Scientist: The target is a DksA/TraR C4-type zinc finger protein from Chloroflexota: MGVKDAPQRKEVTTVIATLEIYRKRLEEEQARLKDELAQLAAASEAETGESLMEHAGYGNHQADDATEVFEQAKRLALQKNLQGLLTQVEDALRRCDAGTYGLCESCGEPIEAARLEARPYATLCIKCKSRQERR

The starting minibinder is: SEEEIARMNDRLFDLEGTLSIYQDVLAMLQQQGASERNIRKARRKIEETKREIAKAKARLRRLEAALAAQ

The two are predicted to dock like this:
């Protein structure tokens, strides 16, 4: 496809201002996720230390292993999820720098404005996200 | 309205995060050889979340169609 019409000066200024709004939101989200991950890591370390001391007072080793195993898996999955969100935010910031922010990674079409307003780090439009979740 | 569409997108992202979490839980439980009871629990959470996602997407499509008709 040949070169498309260049946007007019007003459209370029509006696009730059919109990008700066999303960039600022992404930086705020990055800071929030880093804080959340740090708090989760600190809570996990305190729980491990206190668990050793307090489990000695628990009496019998509680063999309700099914519940504890499930809840431990949930904690690990949450930590992984937050790390993945942080990676997505950092990727979105790089896309801001590269000029590709807001394009669906799967189909290349613009991501719906309402999706980006809800989560500025979204990487897929709703249609491609639905296809991914089908399996 | 545009406000309802924004709320549905926000909810959809929360549900997608919940789905991802339980998919990881299932994978971790399978890797560790956890009990069949735990594996079924994780699968049930996944299916429940998928149903909620489908409902949220259907409502979002209706809201978007209604807005476009105005």
């Amino acid at each position: 496809m040949g070169v498309k019409d260049a946007p007019q000066r007003k459209e370029v200024t509006t696009v730059i201002a919109t990008l700066e709004i999303y960039r600022k939101r992404l930086e705020e989200e990055q800071a929030r996720l880093k804080d959340e991950l740090a708090q989760l890591a600190a809570a996990s370390e305190a729980e491990t230390g206190e668990s050793l001391m307090e489990h000695a007072g628990y009496g019998n080793h509680q063999a309700d292993d099914a519940t504890e195993v499930f809840e431990q898996a949930k904690r690990l999955a949450l930590q992984k999820n937050l790390q993945g969100l942080l990676t997505q935010v950092e990727d979105a910031l790089r896309r801001c720098d590269a000029g590709t922010y807001g394009l669906c990674e799967s189909c290349g079409e613009p991501i719906e404005a309402a999706r980006l307003e809800a989560r500025p780090y979204a990487t897929l439009c709703i249609k491609c996200k639905s296809r991914q979740e089908r399996r | 309205s545009e406000e309802e569409i924004a709320r549905m997108n926000d909810r959809l992202f929360d549900l997608e995060g919940t789905l991802s979490i339980y998919q990881d839980v299932l994978a971790m439980l399978q890797q560790q050889g956890a009990s069949e009871r735990n594996i079924r629990k994780a699968r049930r959470k996944i299916e429940e979340t998928k149903r909620e996602i489908a409902k949220a997407k259907a409502r979002l499509r209706r809201l978007e169609a209604a807005l476009a008709a105005q």

Where do they meet?

Colleague: Two binder helices span a mostly helical site, with one patch around the target's Phe70 and Ala73 and another around its Arg115, Arg119 and Ile126. Here, residues numbered 65 or higher are the target's, and the rest are the binder's. All structures and outcomes are computed, so however believable, they are not measurements.

Scientist: With the starting design as the incumbent, what does tyrosine in place of Ala42 do?

Colleague: It scores far below the incumbent. Ala42 only grazes Phe70, and the variant has no reliable binding pose, suggesting too little room for a ring.

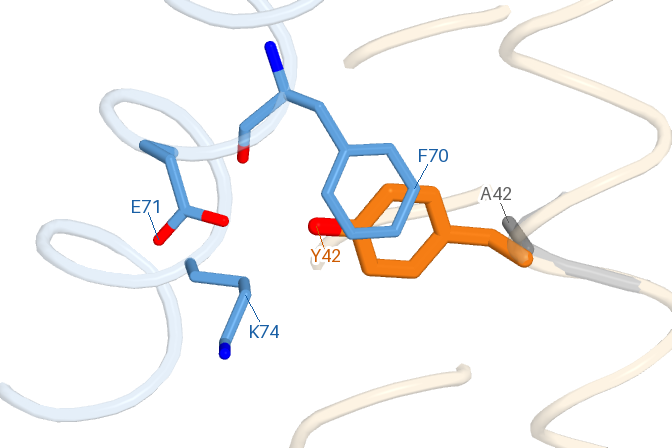
Tyrosine (orange) in place of Ala42 (gray), overlaid on the incumbent's pose near target Phe70, Glu71 and Lys74 (blue). Throughout, dashed lines are the polar contacts of just the one model drawn; only those that persist from model to model count as bonds in the text.

Scientist: What about proline in place of Asp10, leucine of Phe13, arginine of Glu16 and glutamine of Leu29?

Colleague: That underperforms badly in silico and cannot be placed confidently. The original acids pair with Arg119 and Arg115, while Phe13 and Leu29 cover separate patches. Proline may also distort the helix, but no single cause is isolated.

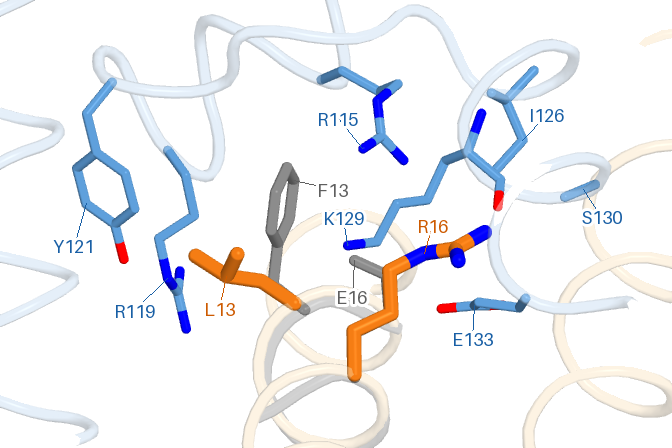
Leucine and arginine in place of Phe13 and Glu16, overlaid near target Arg115, Arg119 and Lys129.

Scientist: Glutamate in place of Asn38?

Colleague: It is predicted to bind worse. The hydrogen bond to Ala66's backbone moves to Thr67's, and contacts around distant Arg115 loosen. The longer side chain may nudge the whole binder.

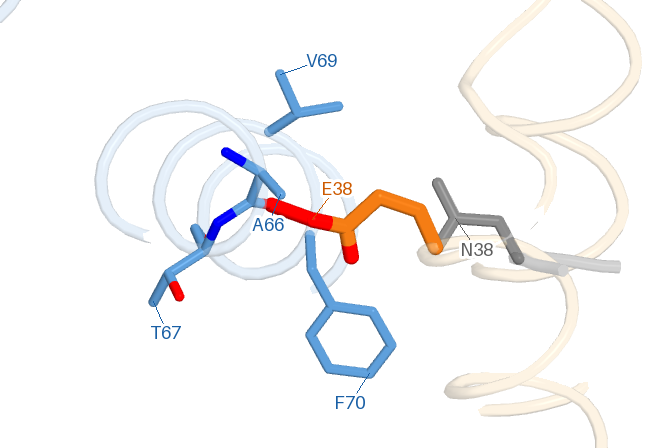
Glutamate in place of Asn38, beside target Ala66, Thr67 and Phe70.

Scientist: How does isoleucine in place of Val25 fare?

Colleague: It scores far below the incumbent. Both residues meet Phe70, Ala73 and Lys74, but the binder shifts, and Phe13 leaves Arg115 and Ala118. Even one extra carbon seems too much here.

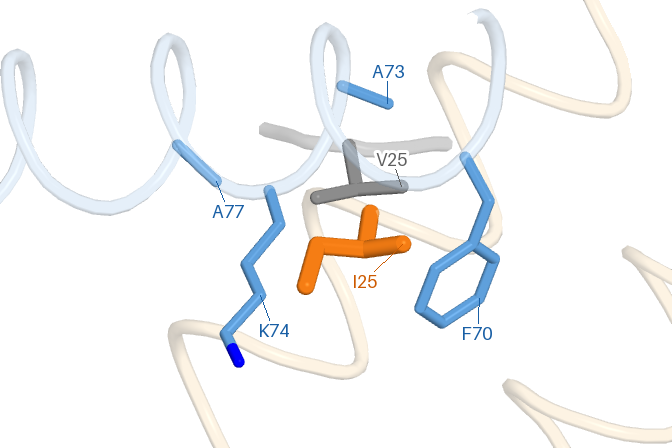
Isoleucine in place of Val25, beside target Phe70, Ala73 and Lys74.

Scientist: And valine in place of Ala42?

Colleague: Predicted binding is far worse, with no dependable pose. As with tyrosine, crowding beside Phe70 is plausible, and valine also suits helices less than alanine does.

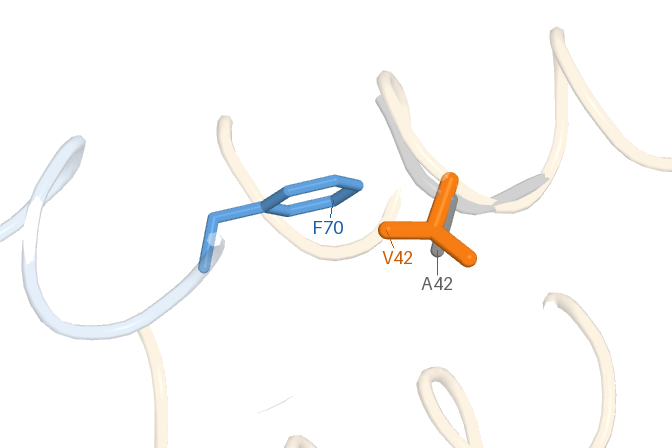
Valine in place of Ala42, overlaid near target Phe70.

Scientist: Take methionine in place of Asn9, glutamate of Leu29, arginine of Asn38 and asparagine of Lys57.

Colleague: The variant underperforms severely in silico, and its placement is uncertain. Possible causes include putting charge where Leu29 covers Phe70 and removing Lys57's salt bridge to Glu133.

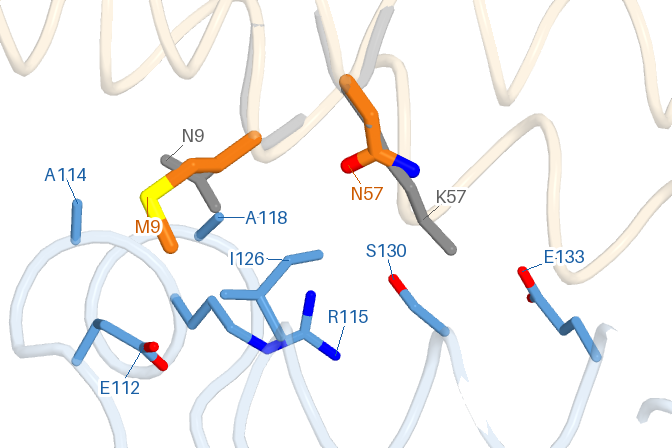
Methionine and asparagine in place of Asn9 and Lys57, overlaid near target Ala114, Arg115 and Glu133.

Scientist: Lysine in place of Leu12?

Colleague: That scores below the incumbent. Leucine brushes Arg115 and Ile126, whereas lysine forms a salt bridge with Glu133. Neighbouring Asn9 and Phe13 lose some packing, which may outweigh the new pairing.

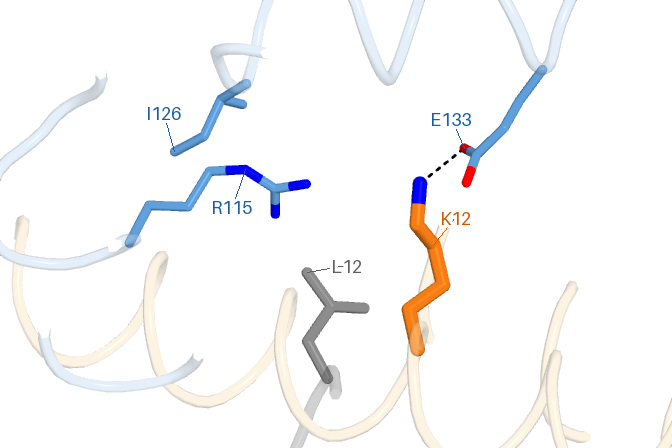
Lysine in place of Leu12, beside target Arg115, Ile126 and Glu133.

Scientist: What of serine in place of Asp10, methionine of Leu29, lysine of Gln32 and histidine of Asn38?

Colleague: The variant is predicted to bind far worse, without a convincing pose. Leu29, Gln32 and Asn38 all face the stretch from Ala66 to Ala73, so changing them together may spoil that fit.

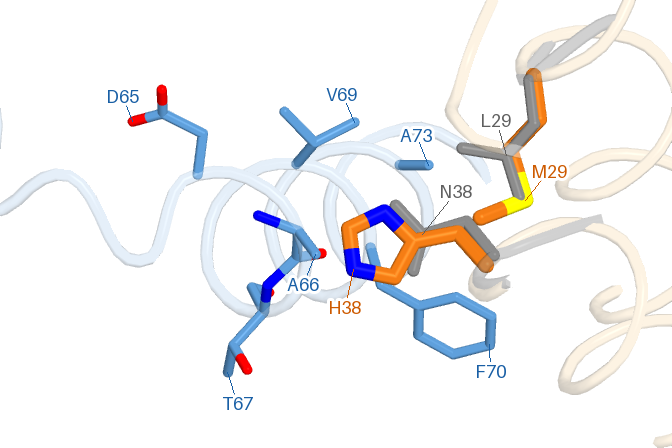
Histidine and methionine in place of Asn38 and Leu29, overlaid near target Ala66, Phe70 and Ala73.

Scientist: And asparagine in place of Asp10, leucine of Phe13, alanine of Leu29 and aspartate of Asn38?

Colleague: It scores far below the incumbent, with no trustworthy arrangement. Shrinking Phe13 and Leu29 probably thins the packing on both patches, though the other substitutions may contribute.

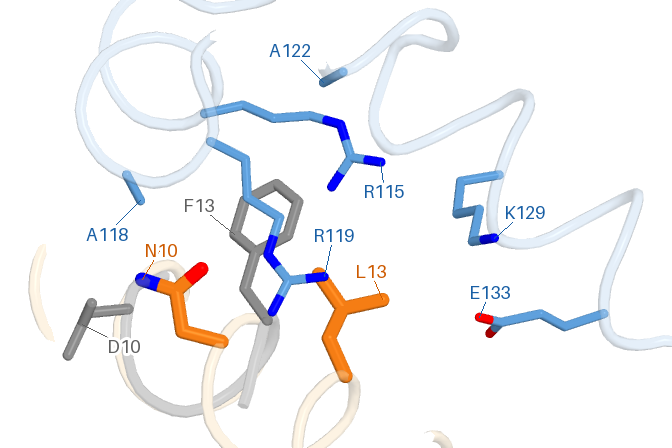
Leucine and asparagine in place of Phe13 and Asp10, near target Arg115, Ala118 and Arg119.

Scientist: Consider tyrosine in place of Leu19, isoleucine of Lys41, glycine of Ala42 and arginine of Lys50.

Colleague: This underperforms in silico. Positions 19 and 50 make no lasting target contact, and 41 and 42 meet Phe70 as before. Elsewhere, Glu16 loses its bridge to Arg115 and Tyr22 leaves Lys74, perhaps because glycine loosens the second helix.

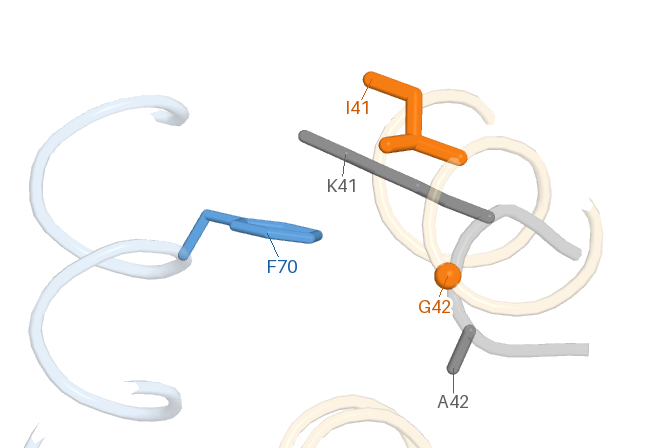
Isoleucine and glycine in place of Lys41 and Ala42, beside target Phe70.

Scientist: Serine in place of Asp10, alone?

Colleague: It scores about level, so the incumbent stays. The salt bridge to Arg119 and some nearby packing disappear, while Ile21 gains Leu78. That bridge appears dispensable.

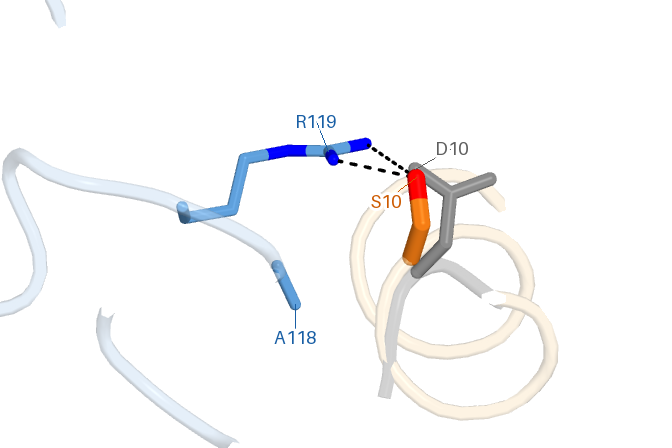
Serine in place of Asp10, beside target Ala118 and Arg119.

Scientist: Phenylalanine in place of Tyr22?

Colleague: Predicted binding is essentially unchanged. Either ring rests against Phe70 and Lys74, so the hydroxyl seems to add little.

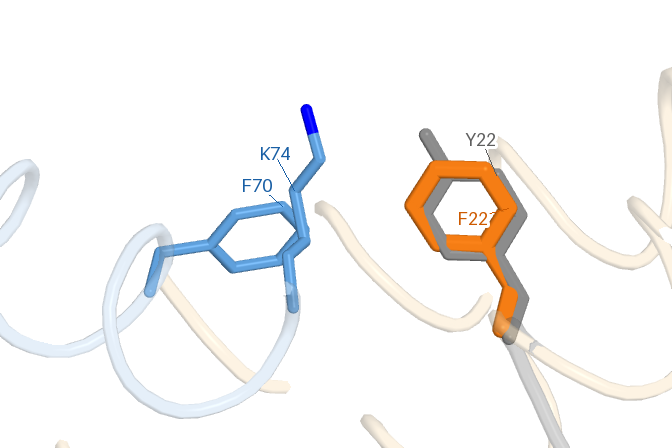
Phenylalanine in place of Tyr22, beside target Phe70 and Lys74.

Scientist: What about glutamine in place of Asp10?

Colleague: It roughly ties the incumbent in silico. Glutamine merely skims Ala118 and Arg119, again suggesting that this position needs no salt bridge.

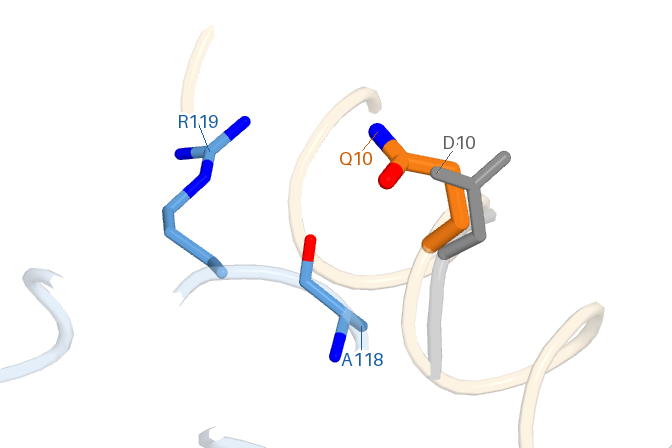
Glutamine in place of Asp10, beside target Ala118 and Arg119.

Scientist: Tyrosine in place of Asn9?

Colleague: It outperforms in silico and becomes the incumbent. Tyrosine keeps asparagine's contacts with Ala114 and Arg115 and also reaches Glu112 and Ile126, while Ile21 gains Ala77. Broader packing apparently outweighs losing Glu16's salt bridge to Arg115.

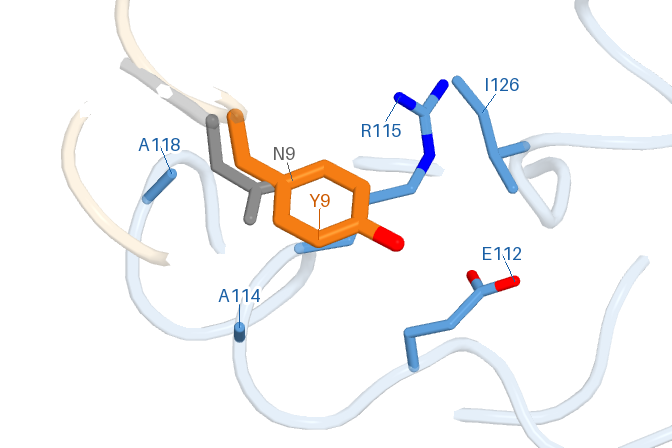
Tyrosine in place of Asn9, beside target Glu112, Ala114, Arg115 and Ile126.

Scientist: How about alanine in place of Phe13, proline of Gly17, glutamine of Asn38 and threonine of Ala42?

Colleague: That scores far below the new incumbent and lacks a reliable pose. Removing the ring from Ala118 and Arg119, putting proline mid-helix and crowding Phe70 could each contribute.

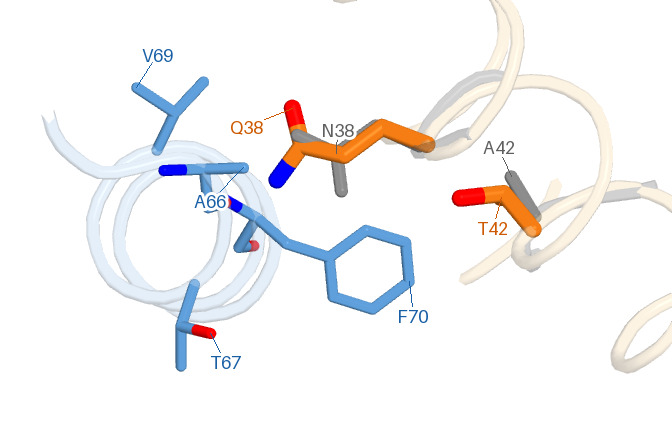
Glutamine and threonine in place of Asn38 and Ala42, overlaid near target Ala66 and Phe70.

Scientist: Glutamate in place of Ser20?

Colleague: It scores about the same and is not kept. Serine hardly reaches Asn81, whereas glutamate hydrogen-bonds to it. Glu16 regains Arg115, but Ile21 leaves Ala77, so the changes may cancel.

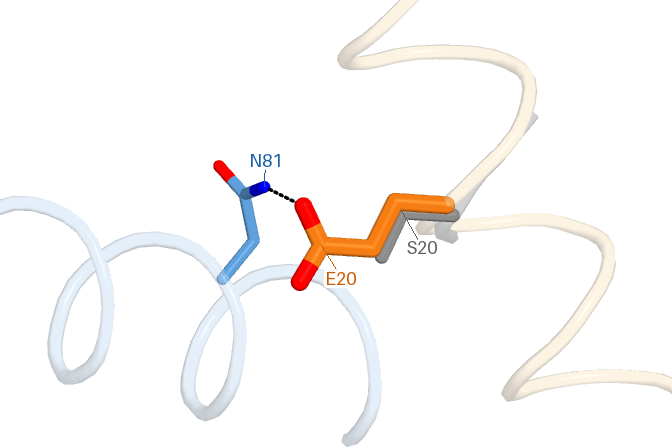
Glutamate in place of Ser20, beside target Asn81.

Scientist: Take phenylalanine in place of Met28, lysine of Leu29, tyrosine of Arg37 and glycine of Ala42.

Colleague: Binding is predicted to be far worse, and the pose is unresolved. Met28 and Leu29 cover the nonpolar surface around Ala73, which may suit neither a rigid ring nor a charge.

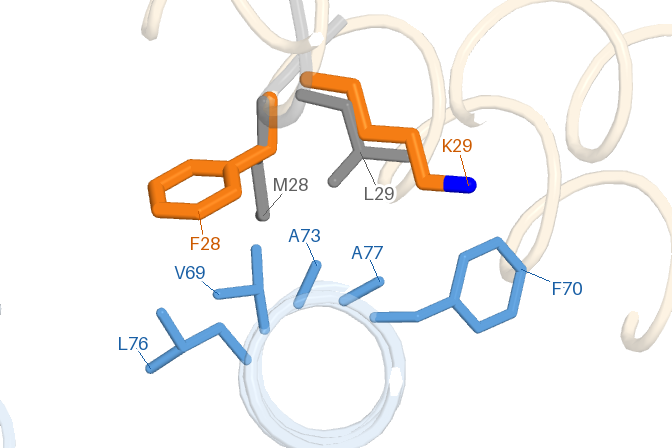
Phenylalanine and lysine in place of Met28 and Leu29, overlaid near target Phe70, Ala73 and Leu76.

Scientist: What about isoleucine in place of Ala6, alanine of Asp10, aspartate of Gly17 and glutamate of Lys57?

Colleague: The variant scores above the incumbent and replaces it. Where Ala6 only grazes Ala118, isoleucine lies against Ala114, Glu117 and Ala118. Asp17 takes over pairing with Arg119 from Asp10 and Asp14, and Leu60 meets Ile126. Position 57 loses its bonds to Ser130 and Glu133 and now sets acid near acid. The gains presumably outweigh this, but no substitution can be credited alone.

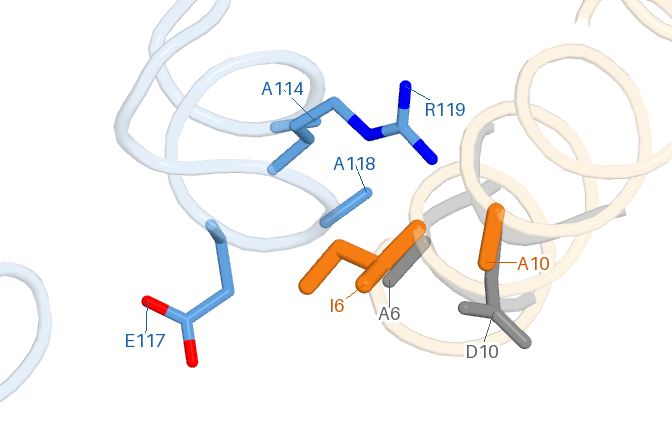
Isoleucine and alanine in place of Ala6 and Asp10, beside target Ala114, Glu117, Ala118 and Arg119.

Scientist: Which design is best overall?

Colleague: That one, carrying Ile6, Tyr9, Ala10, Asp17 and Glu57. It has a confidently modelled interface and is predicted to bind far better than the start: SEEEIIRMYARLFDLEDTLSIYQDVLAMLQQQGASERNIRKARRKIEETKREIAKAEARLRRLEAALAAQ

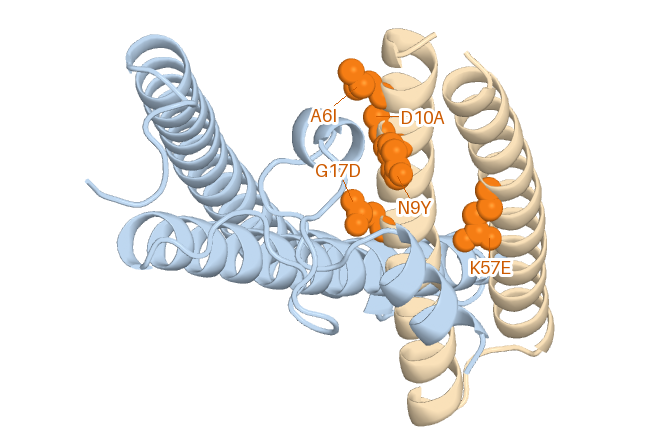
The final complex, with the target pale blue, the binder pale orange and side chains that differ from the start as orange spheres.

Scientist: So what does this target want from a binder?

Colleague: The predictions favor nonpolar packing on both patches. Around the target's Arg115, that means rings at binder positions 9 and 13, possibly helped by Ile6; only Tyr9 shows a benefit on its own. Around the target's Phe70, they favor the snug fit of Val25, Met28 and Leu29, with tyrosine or phenylalanine at 22, alanine at 42 and Asn38 bonding to the target's backbone. Acids at 17 and 24 complement Arg119 and Lys80, while position 10 needs no charge.

They argue against extra bulk at 25 or 42, glutamate at 38 and lysine at 12. Prolines in the first helix, a smaller residue at 13 and polar residues at 29 also look unfavorable, though that evidence comes only from combined substitutions.